# Mutations in a minibinder against a DUF1840 domain-containing protein

The target was a DUF1840 domain-containing protein from Burkholderiales.

Target sequence: MLYKFKSQADSDLFMNQGPAERILAIIGKPAGPQGIIEPGDMAQAIAKLEAAVAAEGQADPSTATAAEPAATAPGGAQPITLHQRAWPFIQLLKRSLEADKPIVWGV

Starting binder sequence: GIRELTHEVRASEVPDLELPVVSSRIRASDPDIELLEVRIRRNGVWRDRPVADFDMIIRGLKDGTLIVSLLVGDLREGDILVFRLRYRA

Structure prediction before any mutation:
């Protein structure tokens, strides 16, 4: 399933369900077919996503938290990072916060 | 109708290798874009990569253009990435 995030401050952003729901969980929004992020919540949402990205970059390679093992691709390729998945959404949040426009999906 | 697009991206053209690779502007009626094939040239050698190793993020502009960005977890300086998309025009 493709999530479509809309804001009057930016172009539409389409993301696959897995990454989209992971991002929503990090910012404390329930997964589901529809929702909204009000401008008043966006600074905290940005802070939560940036903290999660930073935490991924600080993961201790000597523990079970080194790189997501279940997501490691065959053939030795590095997995796609939260930084890569979240970056477009963080930009959408920043632009929407600056313009004082909500982000909506499922509507 | 159904169309296919093959696109080549040199890692030297990507401003930040840890961010999504902006790959294609397409005029599609449906944001459901299928990634058919990925090949990477590294150290003079081409290798086919499983499409499951990659993901896409799509932006829909107001004029109906879709901007497709490919997520590549191990793109390195000097790489050449070739990928093929299927979409509905």
């Amino acid at each position: 399933m493709l999530y479509k995030f809309k804001s009057q401050a930016d172009s539409d952003l389409f993301m696959n369900q897995g990454p989209a729901e992971r991002i929503l969980a990090i910012i404390g929004k329930p997964a589901g077919p529809q929702g909204i992020i009000e401008p008043g919540d966006m600074a905290q949402a940005i802070a939560k996503l940036e903290a999660a990205v930073a935490a991924e970059g600080q993961a201790d390679p000597s523990t079970a938290t080194a790189a997501e093992p279940a997501a490691t691709a065959p053939g030795g390729a590095q997995p796609i990072t939260l930084h890569q998945r979240a970056w477009p959404f963080i930009q959408l949040l920043k632009r929407s916060l600056e313009a004082d426009k909500p982000i909506v999906w499922g509507v | 109708g159904i169309r296919e697009l093959t696109h080549e991206v040199r890692a030297s053209e990507v401003p930040d290798l840890e961010l999504p690779v902006v790959s294609s502007r397409i005029r599609a009626s449906d944001p459901d874009i299928e990634l058919l094939e990925v090949r990477i040239r590294r150290n003079g050698v081409w290798r086919d990569r499983p499409v499951a190793d990659f993901d896409m993020i799509i932006r829909g502009l107001k004029d109906g253009t879709l901007i497709v960005s490919l997520l590549v977890g191990d793109l390195r300086e000097g790489d050449i990435l070739v990928f093929r998309l299927r979409y509905r025009a």

All structures and binding outcomes were predicted by computation, not measured.

## Trial 1: D53V

Binder loop residue D53 lightly touched target A73, P74, A77 and I80. Modelling D53V suggested much poorer binding, and the starting design remained the template. The mutant could not be placed reliably on the target. Such light contacts did not explain the loss, though aspartate may have supported a loop shape that branched valine could not.

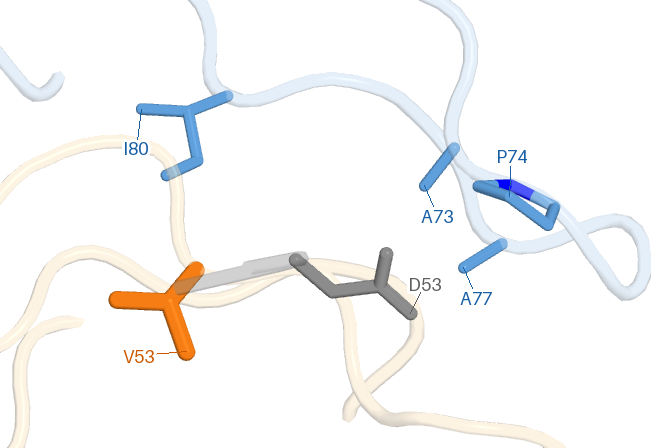
D53V laid onto the template's pose near target A73, P74, A77 and I80, with the old side chain gray, the new one orange and target residues blue. Dashes in these pictures mark polar contacts in a single prediction; a bond that most other predictions lack is treated as absent in the text.

## Trial 2: H7R and D32E

Neither H7, in binder strand 1, nor loop residue D32 had a steady target contact. The predicted outcome against the template was a gain, and both mutations were carried forward. R7 made no steady contact, the longer E32 just reached target L2, and binder P20 gained a backbone hydrogen bond to target Q84. These additions may have helped, but neither mutation could be credited alone.

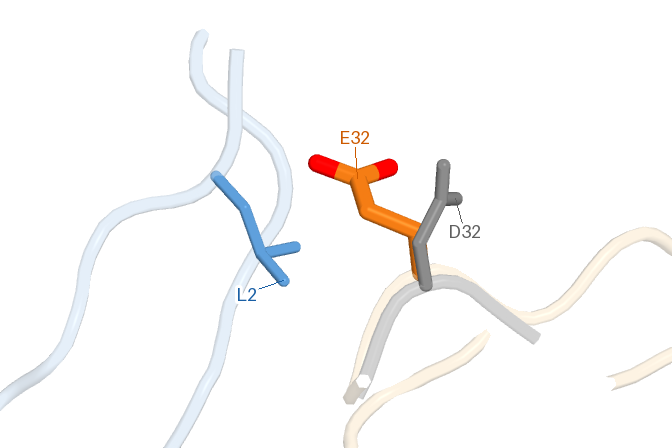
D32E beside target L2.

## Trial 3: E8R, D53P, L61P and L71I

In binder strand 6, L71 packed against target I80, Q84 and R85. Binder D53 grazed target A77 and I80, L61 grazed target S11, and E8 had no steady contact. Binding was predicted to be sharply down, with no reliable pose, and the template was kept. Proline lacks a backbone amide hydrogen and may have distorted strand 5 at position 61 or the loop at 53.

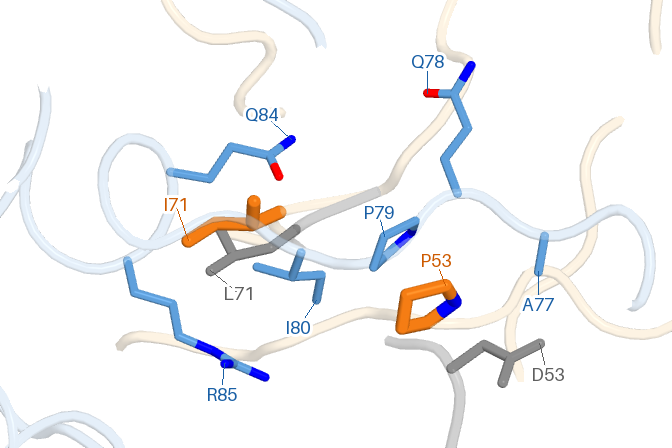
L71I and D53P near target A77, I80, Q84 and R85.

## Trial 4: P20A, E37S, G73P and G78D

In the binder's loops, P20 made a backbone hydrogen bond to target Q84, and G73 brushed target Q78, P79, I80 and Q84. Binder E37 and G78 had no lasting contacts. Together the mutations made a tighter predicted partner, which became the template.

P73 packed against target P79 and I80, plausibly adding nonpolar surface while stiffening its loop. A20 only grazed target Q84, while binder L19 traded its packing on that residue for a backbone hydrogen bond.

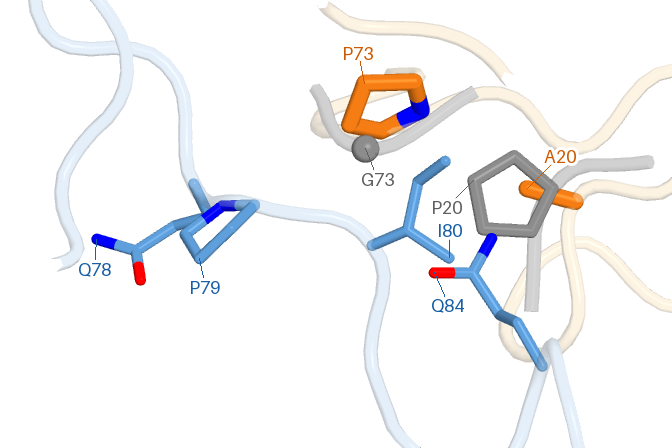
G73P and P20A with target Q78, P79, I80 and Q84.

## Trial 5: E18H, L19V, V72Y and D74S

Binder loop residue L19 rested on target H83 and W87 and, like V72, made a backbone hydrogen bond to target Q84. Binder E18 and D74 grazed target Q84 and Q78, respectively. When these mutations were tried, modelled binding dropped steeply, and none was kept.

Y72 and S74 preserved the earlier contacts, H18 had no steady one, and V19 merely brushed target Q84. Valine was probably too short to reach the rings that leucine had covered, although it was not tested alone.

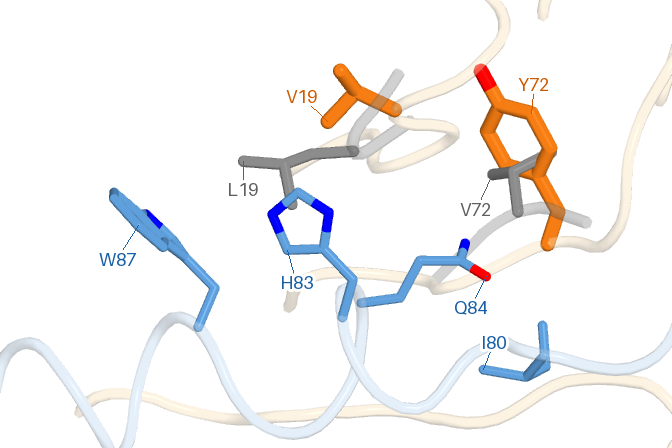
L19V and V72Y with target I80, H83, Q84 and W87.

## Trial 6: L71I and P73G

Binder L71 lay against target I80 and R85, and P73 against target P79 and I80. The double mutant showed diminished predicted binding and was set aside. I71 packed on target I80 and Q84, G73 made only glancing contacts, and neither I71 nor binder I57 packed on target R85. Losing the proline ring, the packing around that arginine, or both could account for the decline.

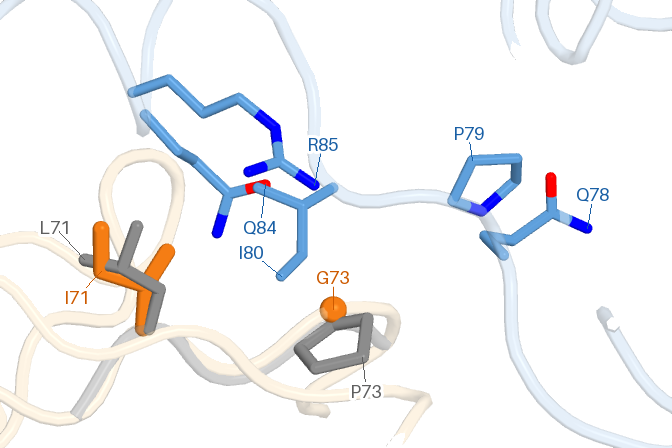
L71I and P73G with target P79, I80, Q84 and R85.

## Trial 7: F54M and I58T

In binder strand 5, I58 paired backbone to backbone with target F14 and packed against it, while loop residue F54 grazed target I80. The calculation suggested poorer binding, so the template stood. Both new residues kept these contacts. Elsewhere, binder V72 lost its hydrogen bond to target Q84, although binder D55 and L71 gained packing. Polar threonine may have suited the target's aromatic ring less well than isoleucine.

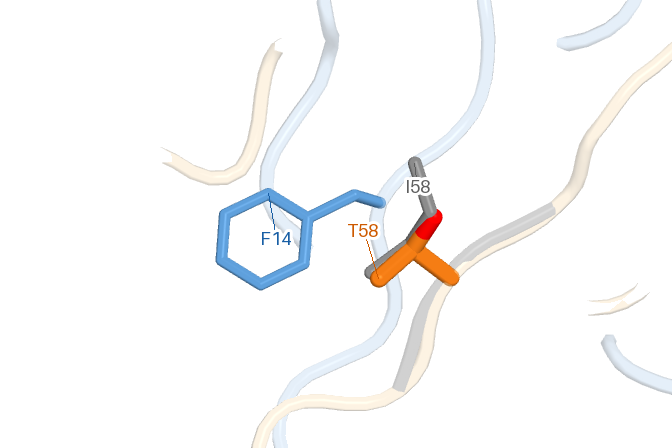
I58T beside target F14.

## Trial 8: P31N, D53L, D55E and L71Y

In binder strand 5, D55 formed a hydrogen bond to target N16 and a salt bridge with target R85. Binder P31 packed on target L2 and F14, L71 packed on target I80 and R85, and D53 grazed target I80. Relative to the template, the computed outcome was a large loss, and the mutations were discarded. No dependable pose emerged. Longer glutamate may have misaligned the polar contacts, or tyrosine crowded the site, but the cause remained unresolved.

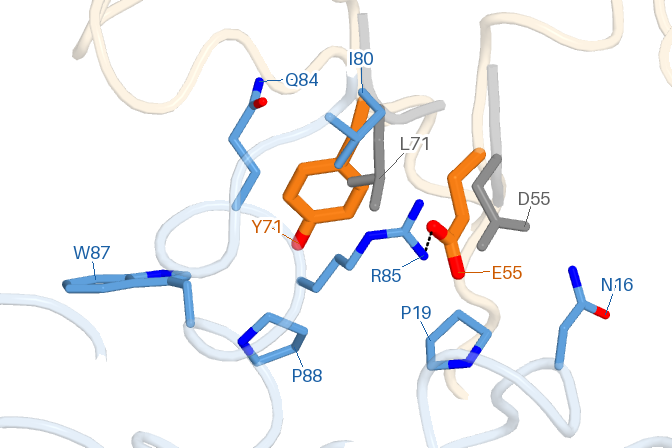
D55E and L71Y near target N16, I80, Q84 and R85.

## Trial 9: R49F, I57P, G60P and L61Y

Along binder strand 5, I57 nestled among target L13, M15, R85 and P88, and G60 shared a backbone hydrogen bond with target D12. Binder R49 and L61 skimmed target A77 and S11, respectively. The prediction put binding far down, leaving the template unchanged. The complex could not be modelled with confidence, plausibly because two prolines disrupted the strand that paired with the target.

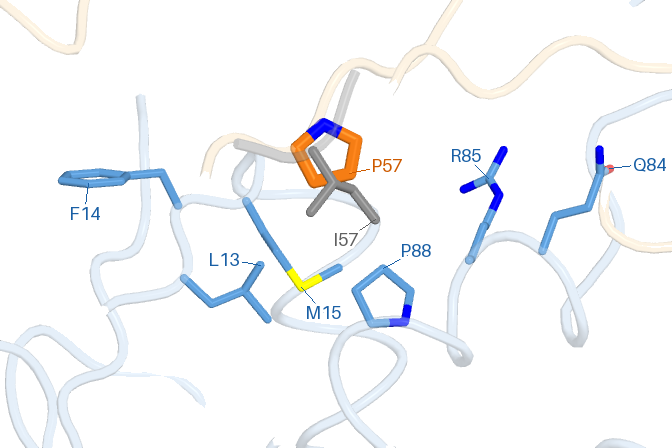
I57P among target L13, M15, R85 and P88.

## Trial 10: P31I, I57P, I58V and R59A

Binder P31 covered target L2 and F14, I57 sat among target L13, M15, R85 and P88, and I58 paired with target F14. Binder R59 lightly touched target D10 through L13. With these mutations, the binder was predicted to be a much looser partner and was not retained.

V58 kept its contacts and A59 touched the target only lightly. I31 packed only on target F14, and P57 only on target P88. The lost nonpolar packing, perhaps with strain from proline, probably outweighed new contacts with target Q84.

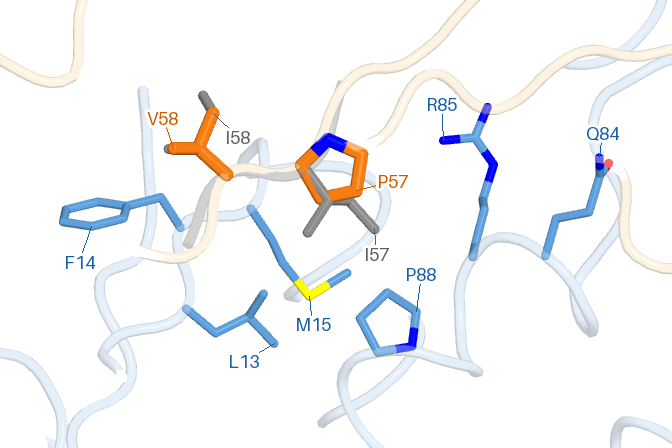
I57P and I58V with target L13, F14, M15, R85 and P88.

## Trial 11: L66A and P73G

Binder P73 rested on target P79 and I80, whereas L66, in strand 6, had no steady contact. With this pair, binding dropped in the model, and the template was kept. G73 only skimmed the target, although binder L61 gained packing on target F14. The result again pointed to a contribution from proline, but L66A might also have weakened the binder's fold.

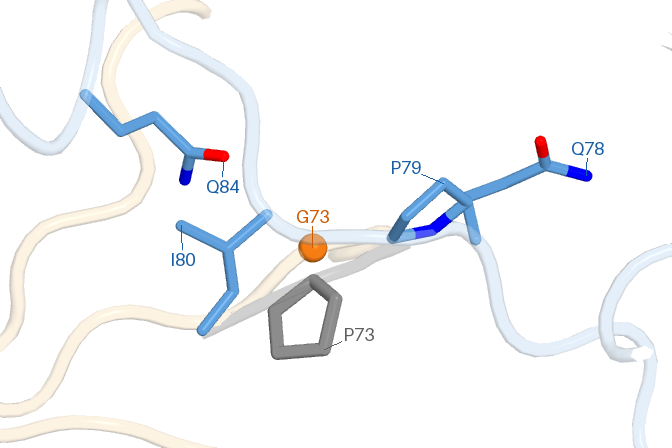
P73G with target Q78, P79, I80 and Q84.

## Trial 12: I57V

Binder I57 packed against target L13, M15, R85 and P88. In the I57V mutant, predicted binding was roughly preserved, and the template retained isoleucine. Valine kept all of this packing except that on target R85, suggesting that a slightly smaller, strand-favoring nonpolar residue was sufficient.

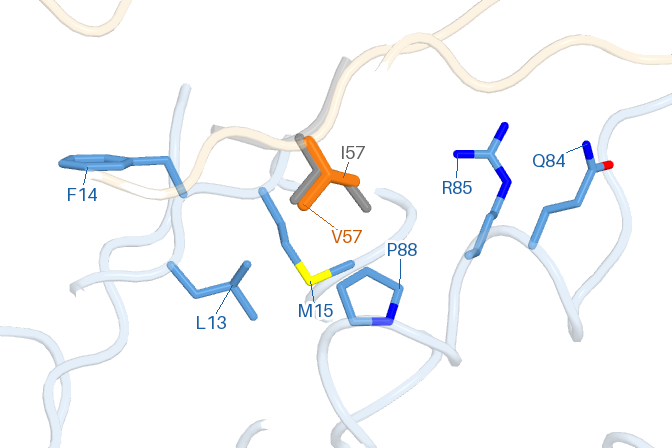
I57V among target L13, M15, R85 and P88.

## Trial 13: V21L

V21, in binder strand 2, made no steady contact with the target. Modelling V21L suggested better binding, and the mutant became the template. L21 packed against target W87, which binder L19 also contacted. As the only mutation, V21L accounted for the gain, most likely because the longer side chain reached the tryptophan's broad ring.

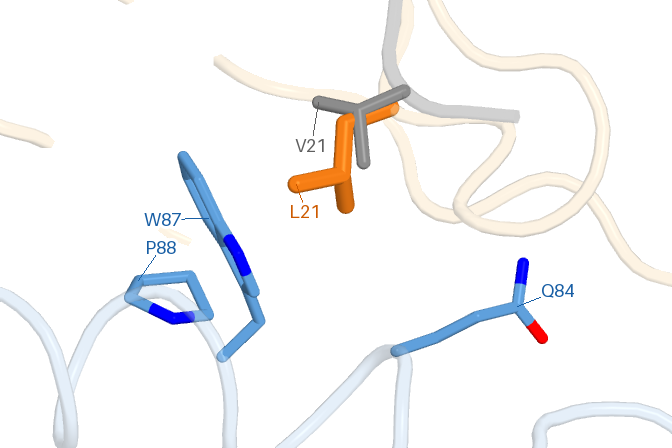
V21L with target Q84, W87 and P88.

## Trial 14: A20P, L21V, S37E and P73G

These mutations restored starting residues. Binder L21 had packed on target W87 and P73 on target P79 and I80, while A20 grazed target Q84 and S37 had no steady contact. The predicted result was a loss against the template, which was retained.

V21 and G73 gave up that packing, binder L19 lost its hydrogen bond to target Q84, and binder I57 no longer packed on target L13 or M15. New packing by P20 on target Q84, W87 and P88, and by binder E32 on target L2, apparently did not compensate.

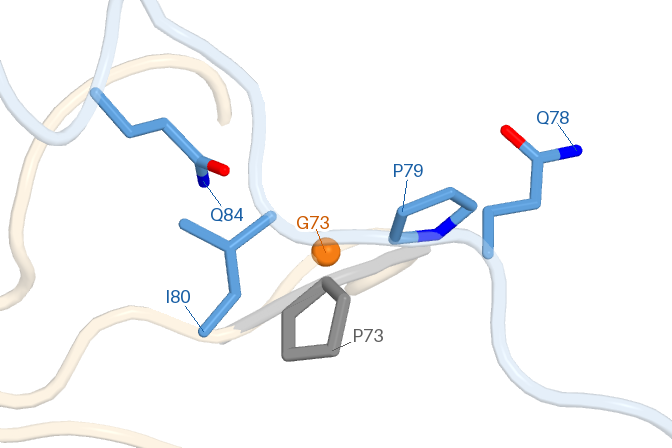
P73G beside target Q78, P79, I80 and Q84.

## Trial 15: I57H, R59N, L71I and P73G

Binder R59 hydrogen-bonded to target S11 but lay near the like charge of target R95. Binder I57 contacted target L13, M15, R85 and P88, while L71 and P73 together covered target P79, I80, Q84 and R85. Predicted binding was essentially flat, and the template stayed.

H57 packed only on target L13 and P88, I71 packed on target I80 and Q84, and G73 brushed target I80. N59 kept the hydrogen bond without the positive charge. Since L71I with P73G had lowered predicted binding on an earlier template, relief of repulsion may have offset lost packing here, though R59N was not tested alone.

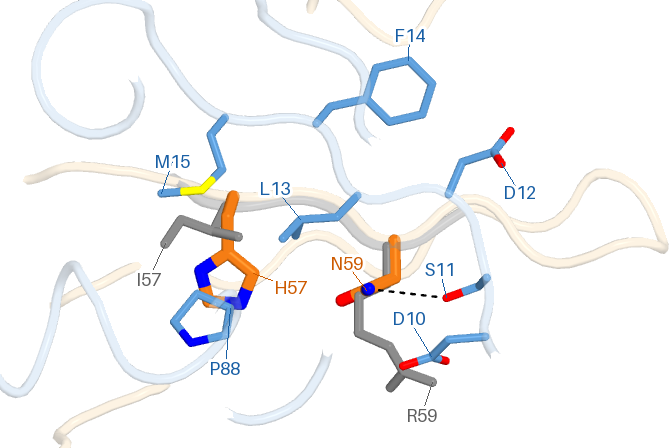
I57H and R59N with target S11, L13, M15 and P88.

## Trial 16: A20L and R59P

Binder A20 grazed target Q84, and R59 hydrogen-bonded to target S11 near target R95. The mutant's predicted binding was greatly diminished, and it was not kept. No trustworthy pose was obtained. Proline between binder I58 and G60 may have disrupted their backbone pairing with the target, although an effect of A20L could not be excluded.

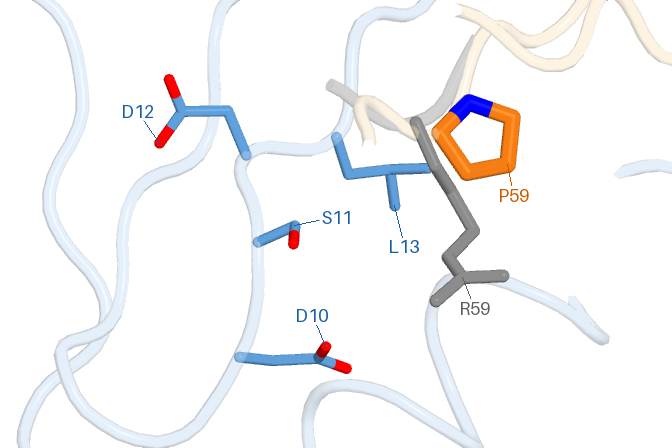
R59P with target D10, S11, D12 and L13.

## Final design: H7R, P20A, V21L, D32E, E37S, G73P and G78D

The best design was the template from trial 13, which also carried the mutations of trials 2 and 4. Its predicted binding was far better than the starting design's, and its interface was modelled with confidence.

Final binder sequence: GIRELTREVRASEVPDLELALVSSRIRASDPEIELLSVRIRRNGVWRDRPVADFDMIIRGLKDGTLIVSLLVPDLREDDILVFRLRYRA

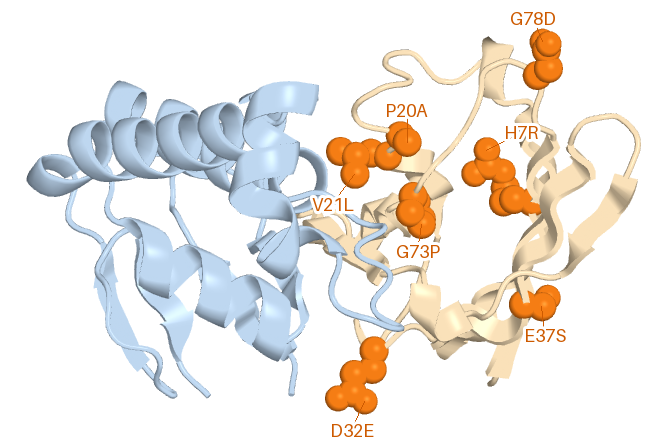
The final complex, with the target pale blue, the binder pale orange and side chains that differ from the start as orange spheres.

The predictions favored a binder whose strand 5 paired with target F14 and D12 through the backbones of I58 and G60. Along that strand, they favored aspartate at 55 for target N16 and R85, isoleucine or valine at 57 for target L13, M15 and P88, and probably a nonpolar residue at 58. Either arginine or asparagine at 59 could hydrogen-bond to target S11.

Around the strand, the favored side chains were nonpolar: leucines at 19 and 21 on target W87, proline at 31 on target L2 and F14, leucine at 71 on target I80, Q84 and R85, and proline at 73 on target P79 and I80. Binder L19 and V72 added backbone hydrogen bonds to target Q84. The predictions disfavored valine at 53 and, on the evidence of combined mutations, shorter side chains at 19 or 21 and proline within strand 5.